# Substitutions in a minibinder against a DUF2383 domain-containing protein

The target was a DUF2383 domain-containing protein from Gammaproteobacteria.

Target sequence: MKTRQAADNPMRFEQVKEVLEHVIDYHRELAAEYRKLAKQAHDGRVRMLLIYLADHEDRMRTGLERYQSGDHRSVLNTWMQNAPDLGHPKILEELKGCLCCTSVEEVLELAEKIHDTLTDMYRTLASHAAIADERLLFESLADRQLAENRRLSRDAARLDMY

Starting binder sequence: GKKTKSELLDDVMHGLSLIRFLLQFLEEGNEKPIKEIEETFEKVANALKILKEEFDFNEFYKKEFKKNKKKYKKSKKKMKKLKKKLKKAK

Computed backbone of the complex, before any changes:
């Protein structure tokens, strides 16, 4: 996913809805890559975790899509000062580097890094928010990412139990 | 305590996510989590019942519950067939 006009005219054309569209695309790409890796995985437990992660990313994507289709236009159309470059997801290239194919621990570490990156991004956006509703949105998204990371750790423990 | 609509939706979403993960064990021939699967279905069903009765709940999560219940029944049936084949092979 490429940044939109961030280098040349970020303030005039950086709206909350465009930031969320990038995050939606990012979740979609993560889910697709996790499923691709799951098909290639030699270890059944690695494969099971990758499928879990793909489903999790789809749920996150769907939640954002529902927010965008809701009655939130005033927030979604809000102008932002220079949004961080949500960038090409360098973390997707780490995923393709086959680290995720070798152990449950390595997959968990990468997934937590991805979740932490998103959490930090949301907090940065909240700290630069122009209005309270924008700040509240990004703060709640950060809190959701933190809660999901803790849930991942809890659910993945079943790989050791069973 | 009484749970809010948001907390009940969270219980449903998380319970269904955990069920989908646990069903993968059955698909791999591992039946150890069956008790936890059944307990988690019960928790989700209870949350869905409260949501339906108190909050005029939408159909999406009821569909997801039914979809995963079908998968569970199918996986259990496959497991029983596999056990019969393994006993004959020995």
């Amino acid at each position: 996913m490429k940044t939109r006009q961030a280098a040349d005219n970020p303030m005039r054309f950086e709206q909350v809805k465009e930031v969320l569209e990038h995050v939606i695309d990012y979740h979609r790409e993560l889910a697709a890559e996790y499923r691709k890796l799951a098909k290639q995985a030699h270890d059944g437990r690695v494969r099971m975790l990758l499928i879990y992660l793909a489903d999790h990313e789809d749920r996150m994507r769907t939640g954002l899509e529902r927010y965008q289709s809701g009655d939130h236009r005033s927030v979604l159309n809000t102008w932002m000062q220079n949004a961080p470059d949500l960038g090409h997801p360098k973390i997707l290239e780490e995923l393709k580097g086959c680290l995720c194919c070798t152990s449950v621990e390595e997959v968990l570490e990468l997934a937590e890094k991805i979740h932490d990156t998103l959490t930090d991004m949301y907090r940065t956006l909240a700290s630069h928010a122009a209005i309270a509703d924008e700040r509240l949105l990004f703060e709640s998204l950060a809190d959701r990412q933190l809660a999901e990371n803790r849930r991942l750790s809890r659910d993945a423990a079943r790989l050791d139990m069973y | 305590g009484k749970k809010t609509k948001s907390e009940l939706l969270d219980d449903v979403m998380h319970g269904l996510s955990l069920i989908r993960f646990l069903l993968q064990f059955l698909e791999e021939g591992n039946e150890k989590p069956i008790k936890e699967i059944e307990e988690t279905f019960e928790k989700v069903a209870n949350a869905l019942k409260i949501l339906k009765e108190e909050f005029d709940f939408n159909e999406f999560y009821k569909k997801e519950f039914k979809k995963n219940k079908k998968k569970y029944k199918k996986s259990k049936k496959k497991m029983k067939k596999l056990k019969k084949k393994l006993k004959k092979a020995k």

All structures and outcomes described here are computational predictions, and none was tested experimentally.

## Alanine in place of Phe25

For alanine in place of Phe25, predicted binding was much lower than for the starting design. On binder helix 1, the phenyl ring had rested against target Met48, Arg158, Leu159 and Tyr162, whereas alanine only grazed Met48. Losing this broad nonpolar contact probably explained the drop.

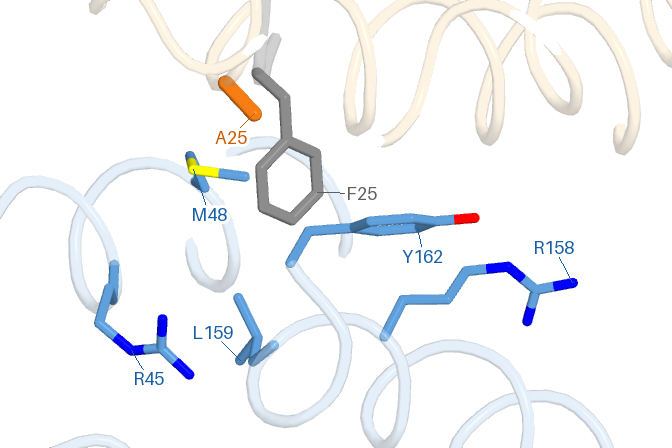
Alanine (orange) in place of binder Phe25 (gray), with target Arg45, Met48, Arg158, Leu159 and Tyr162 in blue. In every panel, a dashed line is a polar contact in that particular model; the discussion ignores those that don't recur across predictions.

## Aspartate in place of Ser6

The variant with aspartate in place of Ser6 was predicted to bind more tightly than the running best. Neither residue at this helix 1 position held a steady target contact, but binder Asp10 and Asp11 gained salt bridges to target Arg144 and Arg151, respectively. Added negative charge may have suited this arginine-rich surface. Asp6 was carried forward.

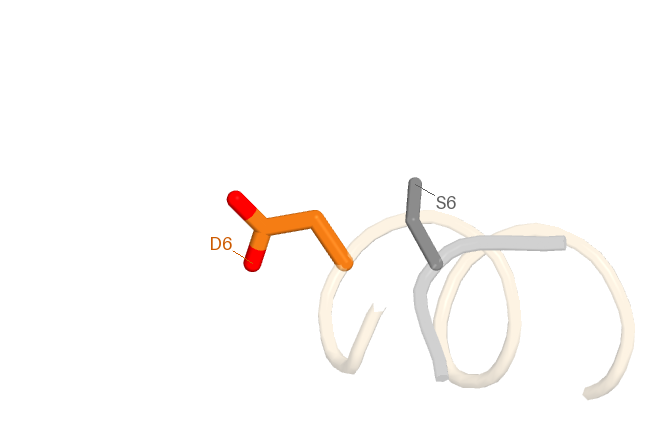
Aspartate in place of binder Ser6, with no target residue close enough to draw.

## Methionine in place of Phe41

With methionine in place of Phe41, modelled binding deteriorated relative to the running best. Neither side chain engaged the target from this helix 2 position, so direct contacts offered no explanation. The ring may have supported the binder's own fold.

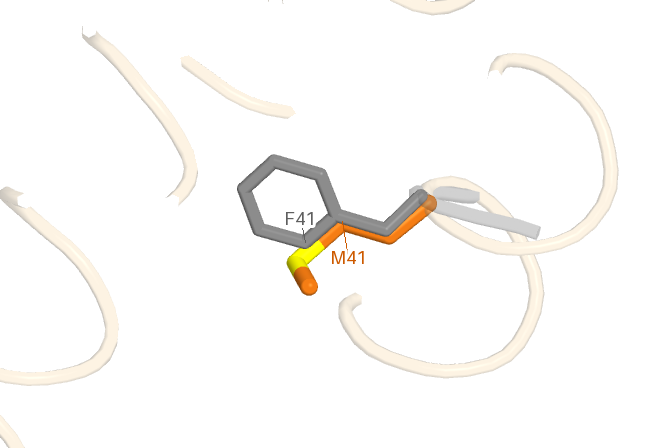
Methionine in place of binder Phe41, with no target residue nearby.

## Tryptophan in place of Met13

The variant with tryptophan in place of Met13 was compared with the running best, and its predicted binding was worse. Both helix 1 residues lay against target Arg59, but neighbouring polar contacts were rearranged, and binder Ser17 lost its hydrogen bond to target Asp55. The bulky indole may have shifted the helix.

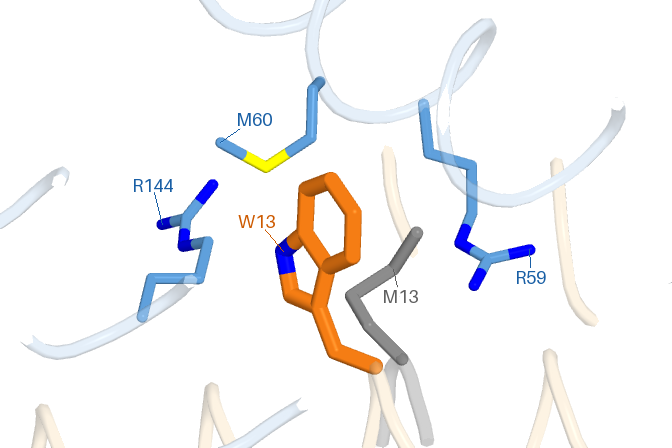
Tryptophan in place of binder Met13, with the old binder laid onto the new pose beside target Arg59, Met60 and Arg144.

## Tyrosine in place of Leu22

The computed binding outcome for tyrosine in place of Leu22 was a large loss against the running best. Leucine had touched target Arg158 and Tyr162; tyrosine kept only the latter. Further along helix 1, binder Phe25 lost contact with target Met48, suggesting that the larger ring disturbed the adjacent packing.

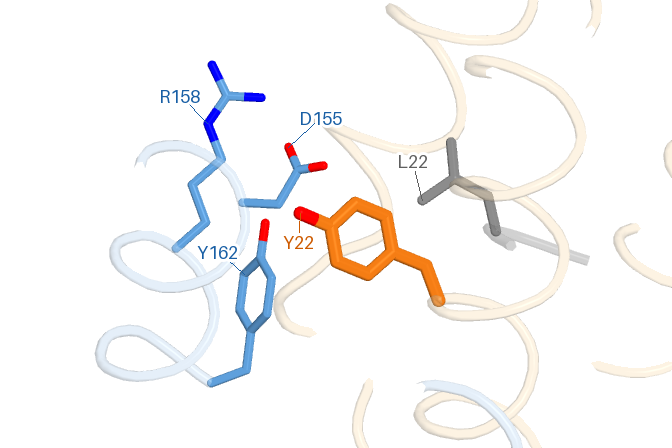
Tyrosine in place of binder Leu22, with target Asp155, Arg158 and Tyr162.

## Leucine in place of Pro33

Introduced into this binder, leucine in place of Pro33 was a major setback for predicted binding. Proline, early in helix 2, had sat against target Tyr162. The variant could not be placed reliably on the target, leaving its contacts unknown. Proline's compact, rigid ring may have shaped this corner of the binder.

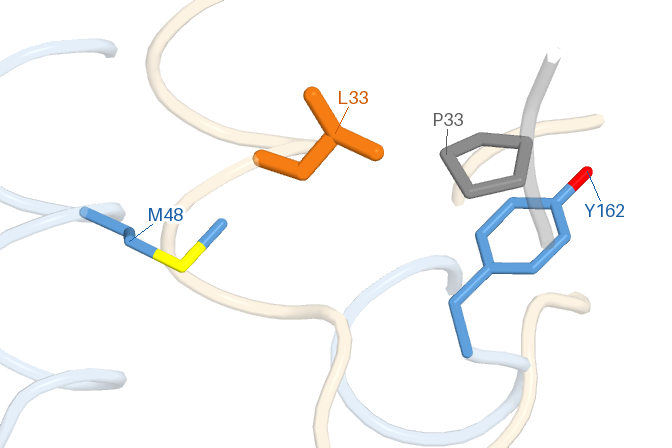
Leucine in place of binder Pro33, laid onto the earlier design's pose beside target Met48 and Tyr162.

## Tryptophan in place of Phe21

For tryptophan in place of Phe21, predicted binding was much lower. On helix 1, phenylalanine had contacted target Met48, Tyr52 and Leu159. Tryptophan kept these, reached target Asp155 and Arg158, and hydrogen-bonded to the Met48 backbone. However, binder Asp10 and Asp11 lost their salt bridges, so accommodating the indole may have compromised the fit elsewhere.

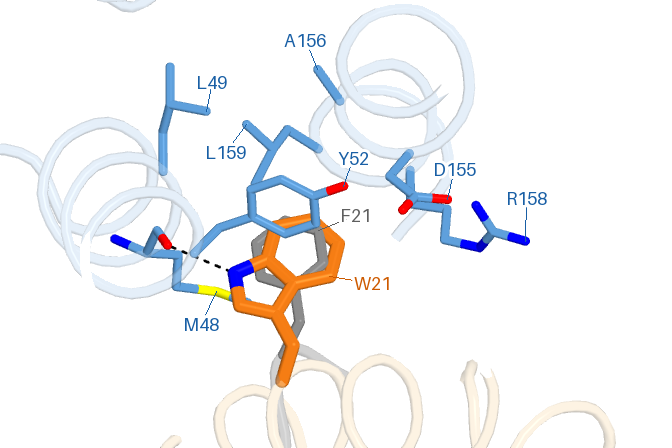
Tryptophan in place of binder Phe21, with target residues including Met48, Tyr52, Asp155, Arg158 and Leu159.

## Valine in place of Leu18

The variant with valine in place of Leu18 was expected to bind about as well as the running best. The shorter helix 1 side chain gave up target Asp155 but still met Arg158, which suggested that touching the aspartate contributed little. Leu18 was retained.

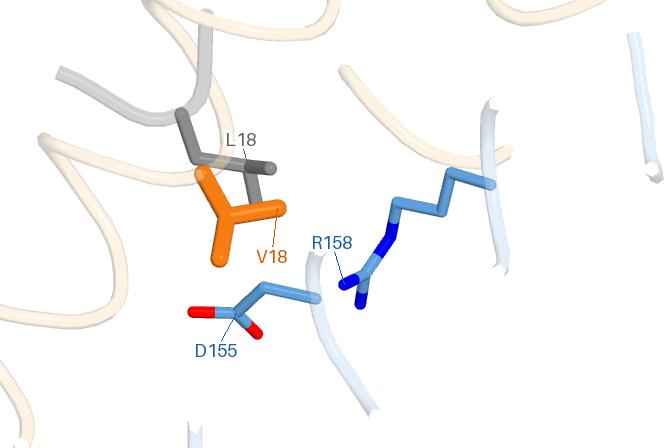
Valine in place of binder Leu18, with target Asp155 and Arg158.

## Glutamine in place of Phe25

With glutamine in place of Phe25, modelled binding deteriorated sharply. Glutamine exchanged the ring's packing against target Met48, Arg158, Leu159 and Tyr162 for a hydrogen bond to target Arg45. Together with the alanine result, this suggested that the position needed a large nonpolar surface.

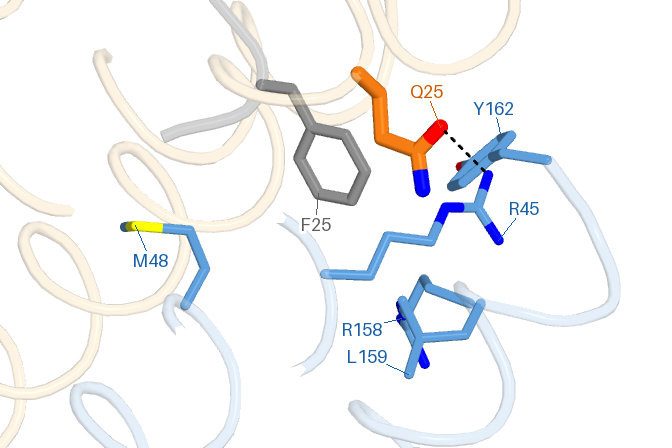
Glutamine in place of binder Phe25, with target Arg45, Met48, Arg158, Leu159 and Tyr162.

## Glutamate in place of Asp10

The variant with glutamate in place of Asp10 was set against the running best, and its predicted binding was roughly equivalent. The salt bridge from this helix 1 position moved from target Arg144 to Arg151, while binder Asp11 lost its own bridge to Arg151. Either acid apparently served, and Asp10 was kept.

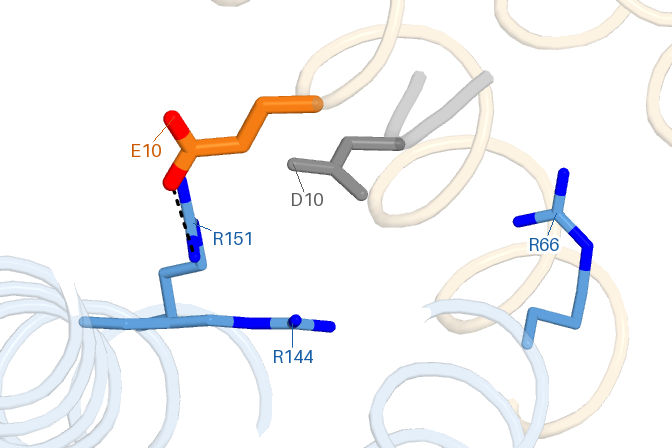
Glutamate in place of binder Asp10, with target Arg66, Arg144 and Arg151.

## Alanine in place of Glu28

The computed binding outcome for alanine in place of Glu28 was essentially no change. At the end of helix 1, glutamate had only brushed target Gly44 and Met48, and alanine made no steady contact. There was apparently little to lose in this design, and Glu28 stayed.

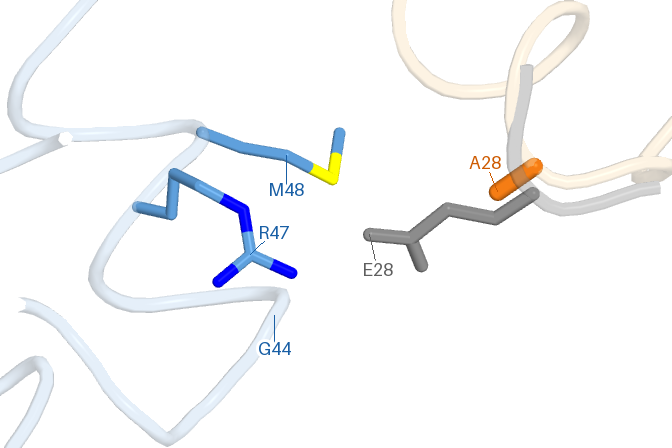
Alanine in place of binder Glu28, with target Gly44, Arg47 and Met48.

## Methionine in place of Phe21

Introduced into the running best, methionine in place of Phe21 was an improvement for predicted binding. It preserved contact with target Met48 and Tyr52 and traded Leu159 for Arg158. Binder Asp6 and Asp10 gained salt bridges to target Arg66 and Arg59, respectively, although binder Asp11 lost its bridge to target Arg151. Because tryptophan had also reached Arg158, the likelier benefit was a slim, flexible side chain that let the helix settle. Met21 was carried forward with Asp6.

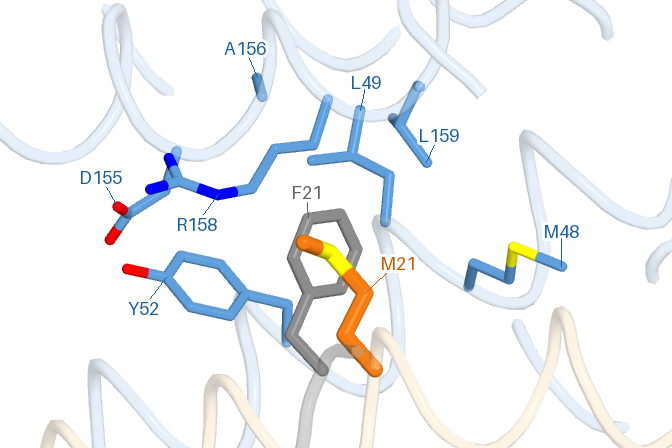
Methionine in place of binder Phe21, with target residues including Met48, Tyr52, Arg158 and Leu159.

## Glutamate in place of Lys52

For glutamate in place of binder Lys52, predicted binding was lower than for the new running best. Neither residue on helix 2 contacted the target steadily, leaving the cause unclear. Added negative charge was evidently not helpful everywhere.

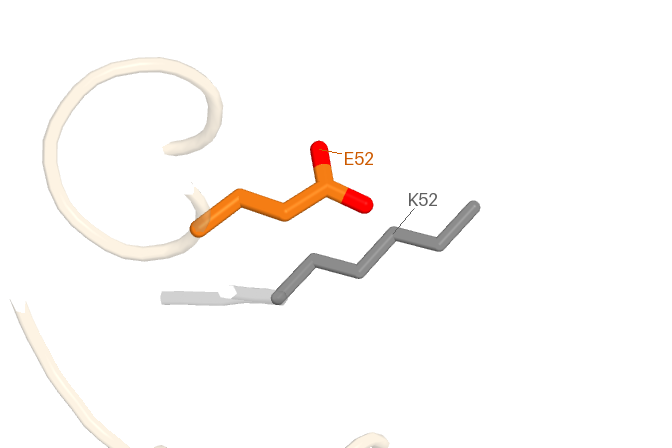
Glutamate in place of binder Lys52, with no target residue in drawing range.

## Methionine in place of Gln24

The variant with methionine in place of Gln24 was predicted to bind less tightly than the running best. Glutamine had touched target Met48, and methionine extended this contact to target Arg47 and Ile51. Its helix 1 neighbour Arg20 lost contact with Ile51, so the new packing may have displaced a useful interaction.

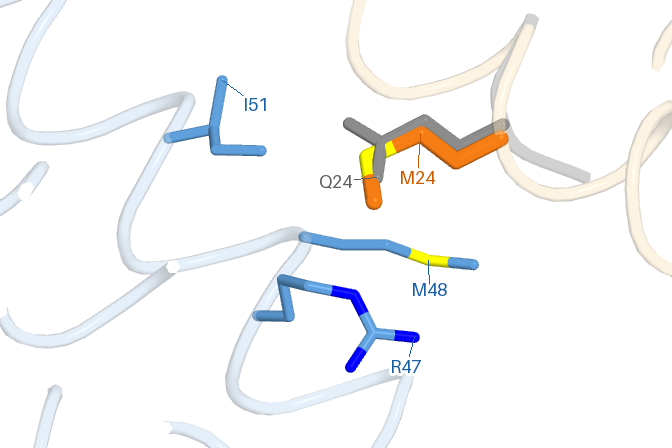
Methionine in place of binder Gln24, with target Arg47, Met48 and Ile51.

## Phenylalanine in place of Leu9

With phenylalanine in place of Leu9, modelled binding remained about the same. Leucine, on helix 1, had leaned against target Arg66, which the ring only skimmed. That contact appeared to matter little, and Leu9 was retained.

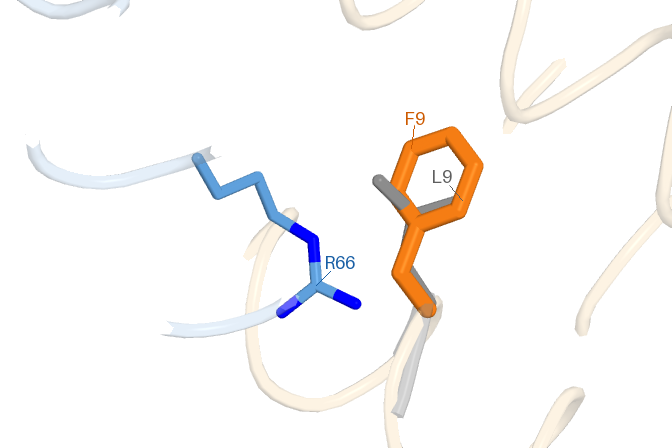
Phenylalanine in place of binder Leu9, with target Arg66.

## Glutamine in place of Ala47

The variant with glutamine in place of Ala47 was compared with the running best, and its predicted binding was far worse. This helix 2 position had no steady target contact before or after, so direct contacts did not explain the result. A larger polar residue may have disrupted packing between the binder's helices.

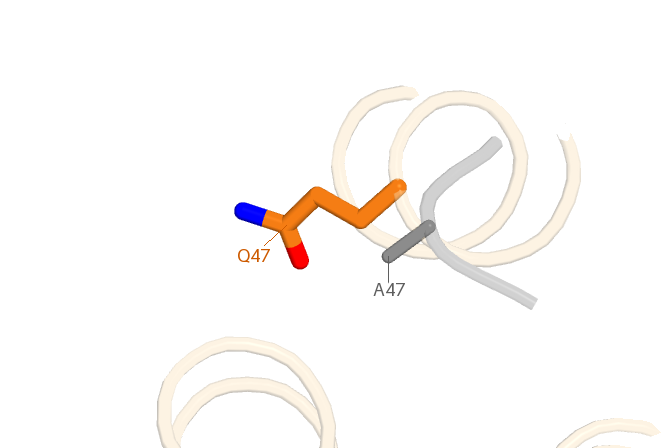
Glutamine in place of binder Ala47, with no target residue near enough to show.

## Alanine in place of Asp10

The computed binding outcome for alanine in place of Asp10 was a large loss. Despite lying near target Glu148, aspartate had formed salt bridges with target Arg59, Arg144 and Arg151; alanine scarcely reached Arg151. Binder Asp6 also lost its bridge to target Arg66. Given the earlier tolerance of glutamate, the negative charge was probably what mattered.

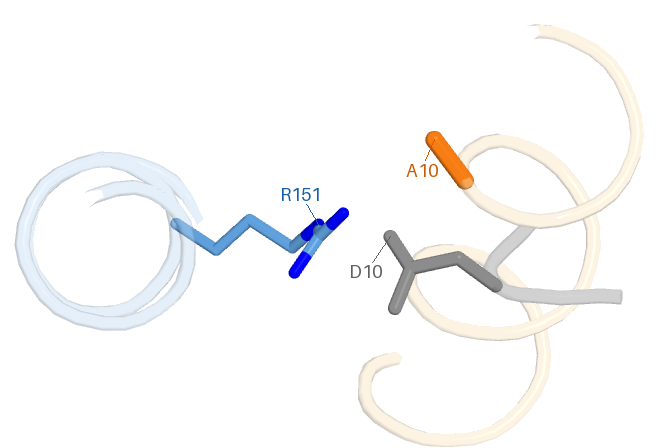
Alanine in place of binder Asp10, with the old binder laid onto the new pose beside target Arg151.

## Alanine in place of Glu28, in the Met21 design

Introduced into the binder now carrying Met21, alanine in place of Glu28 was a major setback for predicted binding. Here glutamate had formed a salt bridge with target Arg45, whereas alanine had no lasting contact. The same substitution had been neutral when that bridge was absent, suggesting that a residue's value depended on the surrounding design.

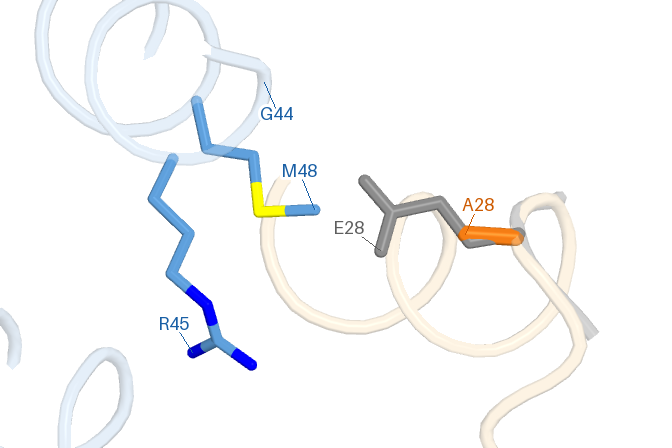
Alanine in place of binder Glu28, with target Gly44, Arg45 and Met48.

## The final design and what the predictions favored

The best design carried aspartate in place of Ser6 and methionine in place of Phe21. Its predicted binding was far better than that of the starting design, and its interface was modelled with confidence.

Final binder sequence: GKKTKDELLDDVMHGLSLIRMLLQFLEEGNEKPIKEIEETFEKVANALKILKEEFDFNEFYKKEFKKNKKKYKKSKKKMKKLKKKLKKAK

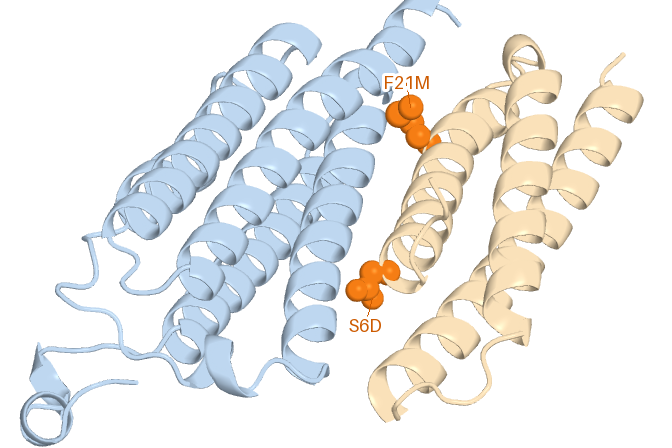
The final complex, with the target pale blue, the binder pale orange, and binder Asp6 and Met21 as orange spheres.

The predictions favored a binder whose first helix covered target Met48, Tyr52, Arg158, Leu159 and Tyr162 with well-fitted nonpolar side chains: an aromatic ring at binder position 25, a flexible methionine at 21 and leucine at 22. Proline was preferred at binder position 33, beside target Tyr162, while positions 9 and 18 each tolerated another hydrophobic residue.

They also favored acids facing the target's arginines, at binder position 10 for Arg59, Arg144 and Arg151, at 6 for Arg66 and at 28 for Arg45. Binder Glu36 and Glu64 bridged to target Arg158 and Arg66, respectively, but were never varied.

The predictions argued against a small or polar residue at binder position 25, removing the acids at 10 and 28 once bridged, bulkier rings at 13, 21 or 22, and methionine at 24. Additional local contacts did not ensure better predicted binding. Away from the interface, binder Phe41, Ala47 and Lys52 were each preferred to the replacement tried.